# Minibinder mutants against YjbR

The target is the YjbR protein from Asticcacaulis.

Target sequence: MVDSALVHELVAVLPGAINDSTPERLIFSVRGRGFAWTFMQRDTPKQKRWPNRDVLAVSCPLDHKELLIEAAPDIFFDDAHYRGYPAVLVRLPAISADELANLLARAHAMQLNKPLKPKRPRQ

Starting binder: SEREKLEELLDEFDDKVENGFKSEEEAEALAKRLVEAFVAAGLTKEEFEEINAEMHDEAYETEQSPENEDLVEAVLNFVFSNMMEYFRENQ

Co-folded model of the target and the binder:
Amino acid sequence: MVDSALVHELVAVLPGAINDSTPERLIFSVRGRGFAWTFMQRDTPKQKRWPNRDVLAVSCPLDHKELLIEAAPDIFFDDAHYRGYPAVLVRLPAISADELANLLARAHAMQLNKPLKPKRPRQ
Amino acid sequence: SEREKLEELLDEFDDKVENGFKSEEEAEALAKRLVEAFVAAGLTKEEFEEINAEMHDEAYETEQSPENEDLVEAVLNFVFSNMMEYFRENQ
Repeated sequence: MVDSALVHELVAVLPGAINDSTPERLIFSVRGRGFAWTFMQRDTPKQKRWPNRDVLAVSCPLDHKELLIEAAPDIFFDDAHYRGYPAVLVRLPAISADELANLLARAHAMQLNKPLKPKRPRQ
Repeated sequence: SEREKLEELLDEFDDKVENGFKSEEEAEALAKRLVEAFVAAGLTKEEFEEINAEMHDEAYETEQSPENEDLVEAVLNFVFSNMMEYFRENQ
């Protein structure tokens, strides 16, 4: 069963990963881009979000997200907040350490290798 | 240009994330205009997905009331659903 301590261990081996986690929320980035973080859950409309420590959001391409959810819905799922966003929600009690390590490495590589772009014009 | 019109609506979206929608009706109207602008701009699916991710990042990086967060989420879901249908029909 994966817990927060194991997630910290798995991320610690990833080059250039920055750990901005608090006791309540995991927050990992590379090159200023988040690749894994604790899901901020909302159970009812208009409720303030709360950190669900059993669910980790992990960056992944949209087509891969769909494949993961189709293949293993007990592990991977989506939320209306993340629909169309390149991150998948992971149930930490359900995923193996080896599978999570692979997923985190892919998320880290995705963000590390993404071309730098200026922000879209706003003004 | 159509890209400039889209950028103006994206700026409006950012403004409503930061300052709040006045009503559900205002959010619905912006969502419809965004779909029209995305279609008119002639984006590839990949270009749309990148901009859509940036819209989510804006929403995520900005503190919002729970009520406004619900409206912003509805806008994002409406836009994504309609654009995916558009791309499916126009492959």

All structures and outcomes here come from computation, so the labels reflect predicted interfaces rather than measured affinities.

## 1. E73N and N77Q

Is the E73N/N77Q mutant predicted to bind better than the starting design, our first incumbent?

Result: No, predicted worse. Binder Glu73 hydrogen-bonds to the backbone of target His81, near the like-charged target Asp79. Asn73 still bonds to His81, and Gln77 reaches the backbone of target Ala80. Losing glutamate's charge or reach may outweigh this, but the mutations are not separated.

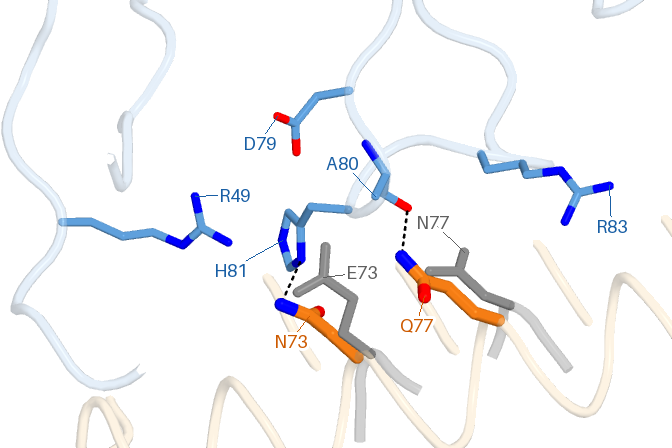
E73N and N77Q beside target Asp79, Ala80 and His81, with old side chains gray, new ones orange and target residues blue. Dashes in these pictures mark polar contacts in a single prediction; the text goes by what most predictions agree on, which may be fewer bonds.

## 2. L10R and E69R

What do L10R and E69R do to target engagement?

Result: Probably far weaker engagement, with no reliable placement of the binder. In the incumbent, Leu10 rests against target Arg120, and Glu69 forms salt bridges with target Arg42 and Arg49. Both mutations put positive charge beside positive charge, so either could be responsible.

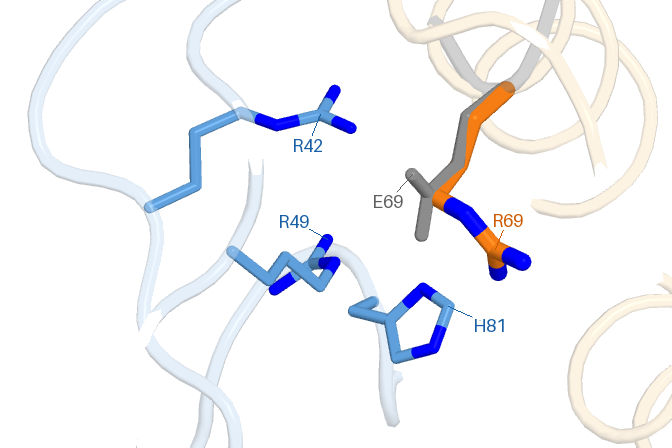
E69R overlaid on the incumbent's pose, near target Arg42, Arg49 and His81.

## 3. E73M

Which tag fits E73M: better, worse or tie?

Result: Worse, as predicted by the model. Binder Met73 touches target His81 but gives up the backbone hydrogen bond and the contact with target Ala80. Both replacements tried here remove the carboxylate, suggesting that it is useful despite the nearby target Asp79.

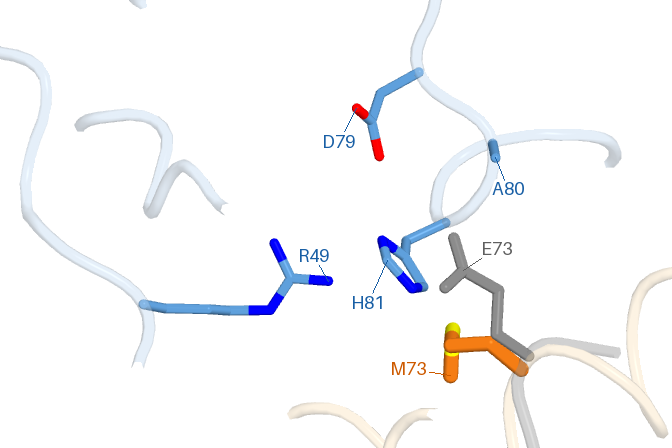
E73M with target Arg49, Asp79, Ala80 and His81.

## 4. R88K

Is R88K predicted to improve binding?

Result: No, predicted comparable. Neither arginine nor lysine at this helix 4 position keeps hold of the target, and the charge is unchanged.

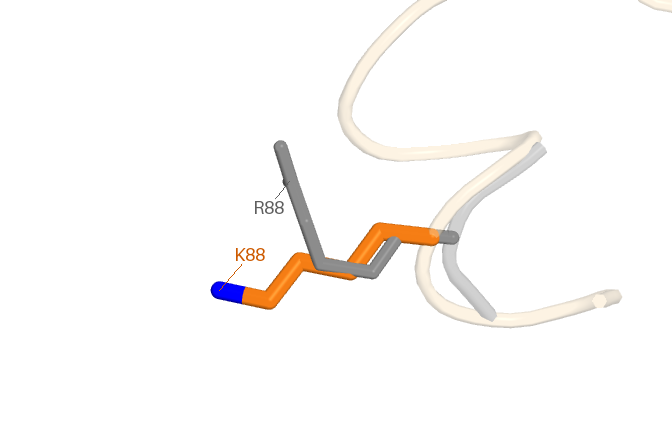
R88K, with no target residue close enough to draw.

## 5. E50W and P66Y

How do E50W and P66Y affect engagement?

Result: Probably no change. Binder Trp50 trades a salt bridge with target Lys117 for contact with target Lys114 and Lys117. Binder Tyr66 adds target Lys48 to proline's neighbours, Lys46 and Gln47. Gains and losses may cancel, and the incumbent stays.

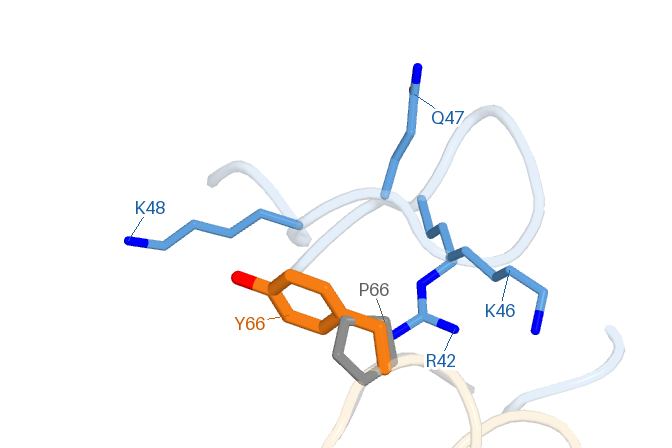
P66Y beside target Lys46, Gln47 and Lys48.

## 6. F80A

Is F80A better, worse or a tie?

Result: Predicted worse. Binder Phe80, on helix 4, covers target Gly84, whereas Ala80 touches target Arg83 instead. Glycine leaves its backbone exposed, and a methyl group is probably too small to cover it. A new salt bridge from binder Glu54 to target Lys117 does not rescue the mutant.

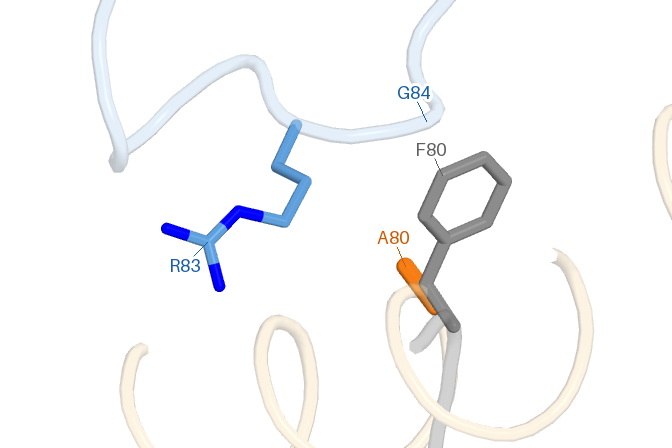
F80A with target Arg83 and Gly84.

## 7. E49V and N77E

Should E49V with N77E make a better binder?

Result: No, predicted worse, and the binder's placement is uncertain. In the incumbent, Glu49 lies against target Leu62, and Asn77 grazes target Ala80 and Arg83. Valine shortens one side chain and glutamate charges the other, but the contacts do not reveal the cause.

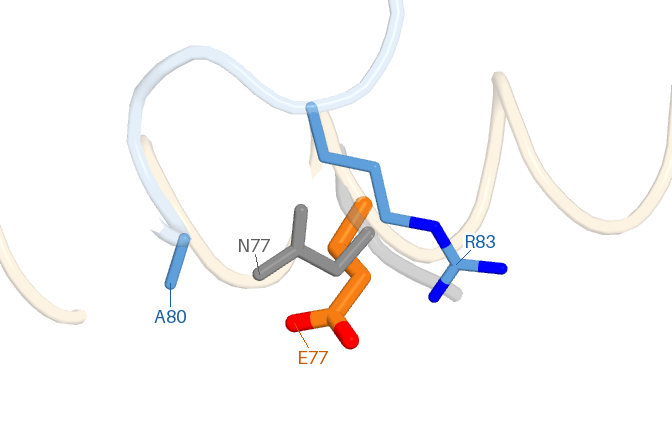
N77E near target Ala80 and Arg83.

## 8. P66Q and D70I

What consequence do P66Q and D70I have for engagement?

Result: Probably far weaker engagement, without a dependable docked structure. Binder Asp70 pairs with target Arg42 and hydrogen-bonds to the backbone of target Lys46, and isoleucine can do neither. Position 66 accepts tyrosine in mutant 5, which casts suspicion on D70I without isolating it.

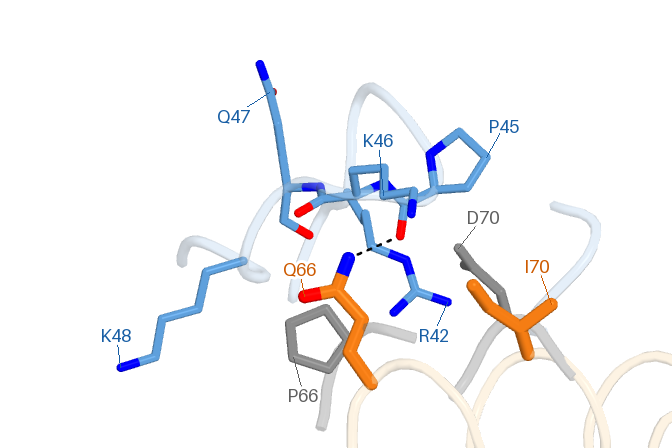
P66Q and D70I beside target Arg42, Lys46 and Gln47.

## 9. A53K and Y60V

Which tag suits the A53K/Y60V mutant?

Result: Far worse in the prediction, which settles on no trustworthy arrangement. On binder helix 3, Ala53 fits against target Tyr85 and Pro86, while Tyr60 meets target His81 and Tyr82. Lysine may crowd the first site, valine may underfill the second, or both.

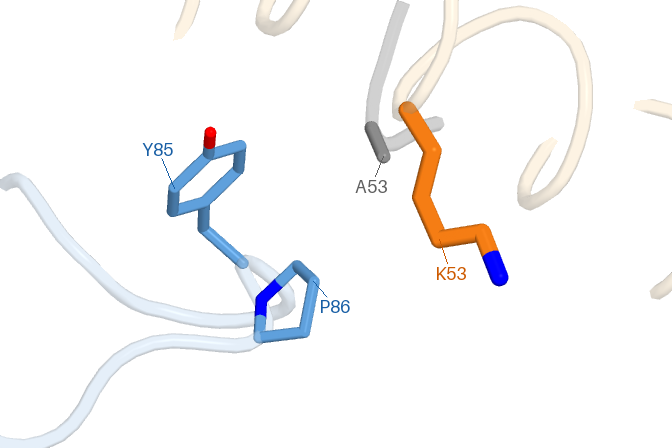
A53K against target Tyr85 and Pro86.

## 10. D11N and F80W

Is the D11N/F80W mutant predicted to be the better binder?

Result: Yes, predicted far better, and it becomes the incumbent. Binder Trp80 spans target Leu62, Arg83 and Gly84, where phenylalanine covers only Gly84. Binder Asn11 meets target Gln123, which aspartate merely brushes. The broader ring is a plausible cause, though this pair alone cannot assign credit.

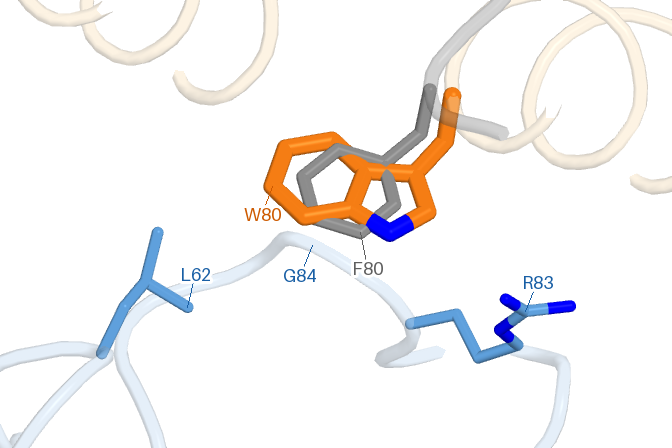
F80W with target Leu62, Arg83 and Gly84.

## 11. Y60F

What does Y60F do to engagement?

Result: Probably stronger engagement, making this mutant the incumbent. In the preceding design, binder Tyr60 only skims target His81 and Tyr82. Phe60 settles against both and reaches target Tyr85, while binder Glu73 gains a hydrogen bond to His81. Dropping the hydroxyl may let the ring sit more closely in this aromatic patch.

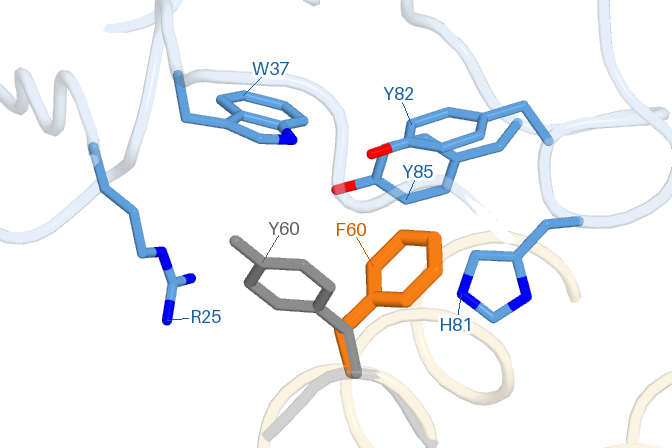
Y60F among target His81, Tyr82 and Tyr85.

## 12. E28M and E85A

Do E28M and E85A come out better, worse or tied?

Result: A predicted tie. These binder positions, on helices 2 and 4, make no lasting target contact before or after. The hydrogen bond from binder Glu73 to target His81 disappears at no evident cost.

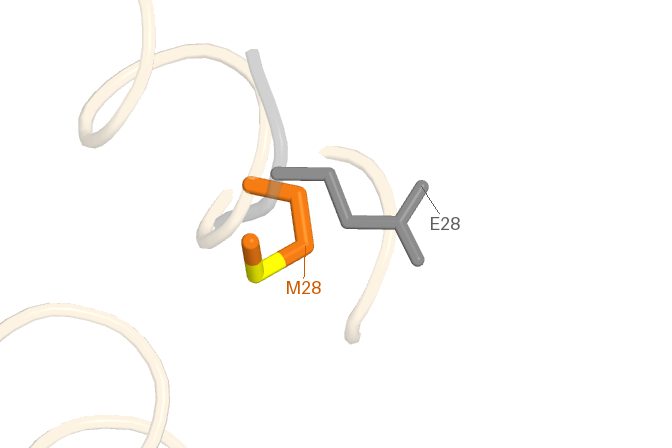
E28M, with no target residue within drawing range.

## 13. H56Q

Is H56Q expected to bind better?

Result: No, predicted far worse. Binder His56 hydrogen-bonds to the backbone of target Arg83 and leans on target Tyr85. Gln56 keeps both interactions and adds a bond to the Tyr85 backbone. The Glu73 bond is lost, but that also happens in a tie, so contacts do not explain the drop. Histidine's flat, rigid ring may matter.

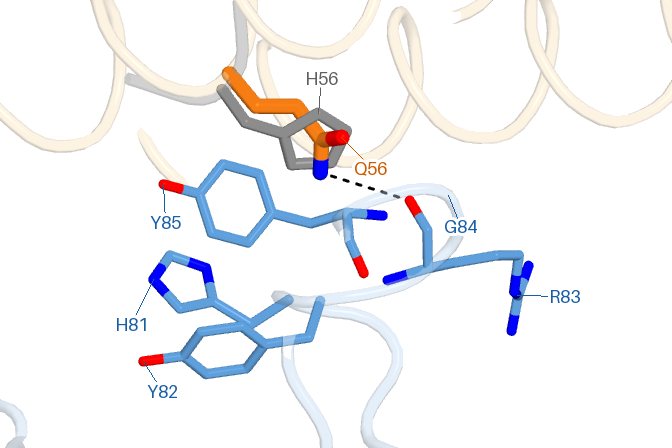
H56Q beside target Arg83, Gly84 and Tyr85.

## 14. E8A

How does engagement respond to E8A?

Result: Probably no change. This helix 1 position has no persistent target partner as either glutamate or alanine.

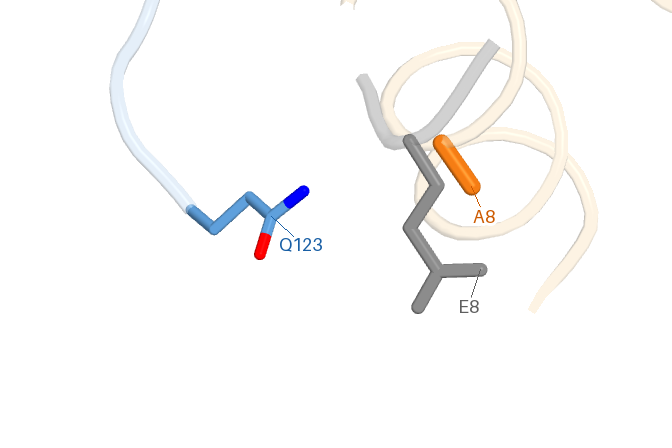
E8A with target Gln123.

## 15. N11D

Which tag does N11D earn?

Result: Tie, by prediction. Asparagine and the original aspartate both only brush the target's tail around Pro121. Since undoing D11N costs nothing evident, F80W probably accounts for the gain in mutant 10. The incumbent keeps Asn11.

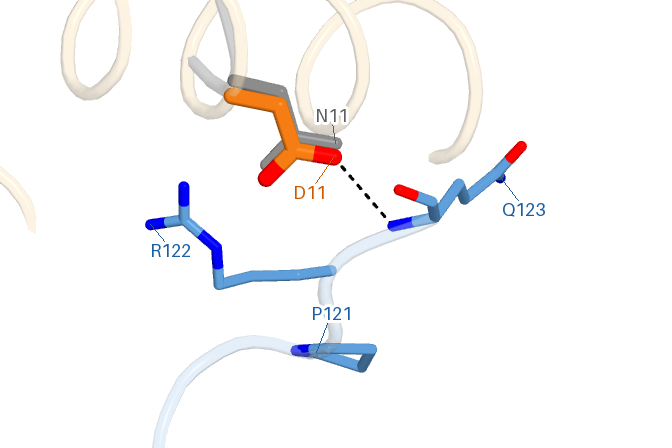
N11D near target Pro121, Arg122 and Gln123.

## 16. E58A

Does E58A give a better predicted binder?

Result: No, predicted comparable. Binder Ala58 loses glutamate's salt bridge with target Arg122. That arginine lies in a presumably flexible tail and has other acidic partners on the binder, which may make this bridge dispensable.

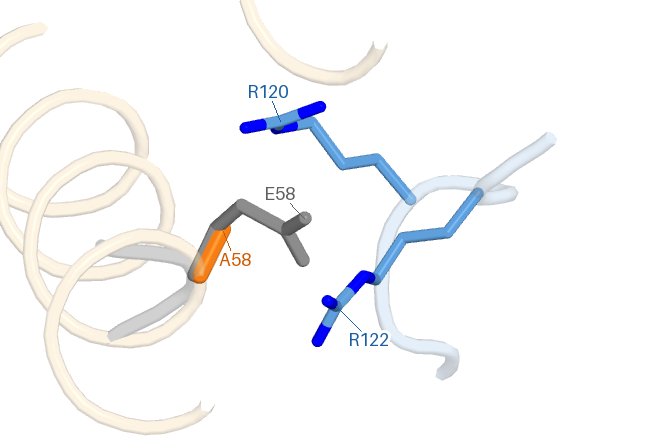
E58A with target Arg120 and Arg122.

## 17. D57E

What follows from D57E for engagement?

Result: Probably no change. Binder Glu57 touches and hydrogen-bonds to target Tyr85 just as aspartate does, so the site seems to accommodate the longer acid.

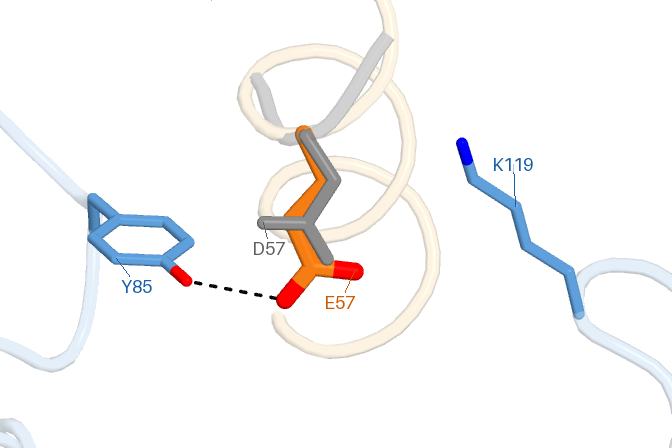
D57E beside target Tyr85 and Lys119.

## 18. E2D and G42K

Is the E2D/G42K mutant better, worse or a tie?

Result: A computed tie. Neither binder position, one in helix 1 and one in a loop, engages the target. Elsewhere, binder Ser81 gains a hydrogen bond to target Arg83 while Glu73 loses its bond to target His81, and the incumbent stays.

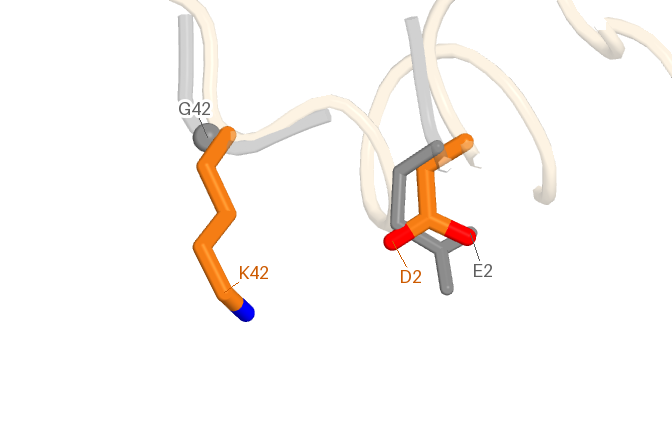
E2D and G42K, with no target residue near enough to show.

## What the predictions favor

The best design is mutant 11, carrying D11N, Y60F and F80W. Its modelled interface is confident, and it is predicted to bind far better than the start.

Final binder: SEREKLEELLNEFDDKVENGFKSEEEAEALAKRLVEAFVAAGLTKEEFEEINAEMHDEAFETEQSPENEDLVEAVLNFVWSNMMEYFRENQ

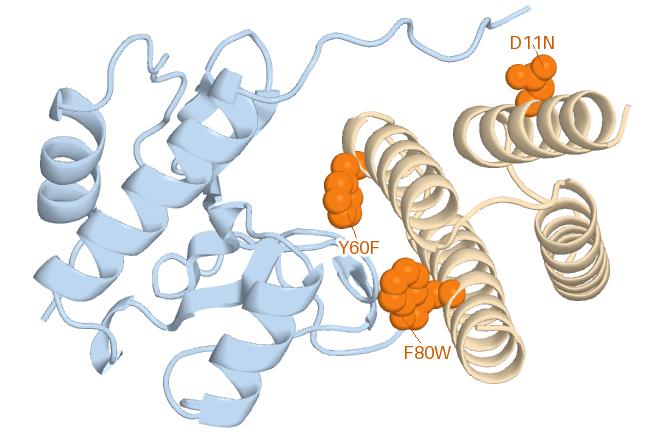
The final complex, with the target pale blue, the binder pale orange and side chains that differ from the start as orange spheres.

The predictions favor rings along the target stretch from His81 to Tyr85. Binder position 80 suits a large aromatic, with tryptophan ahead of phenylalanine and alanine behind. Position 60 prefers phenylalanine to tyrosine, and position 56 histidine to glutamine. Nearby, position 57 accepts either acid, and Glu73 is best retained.

Paired mutations give less certain support for a small residue at binder position 53 and for acids at 69 and 70, facing target Arg42 and Arg49. Binder Glu58 and the positions away from the interface appear tolerant.

The changes to avoid are shrinking or removing the rings, crowding target Tyr85 and Pro86, and placing positive charge opposite the target's arginines.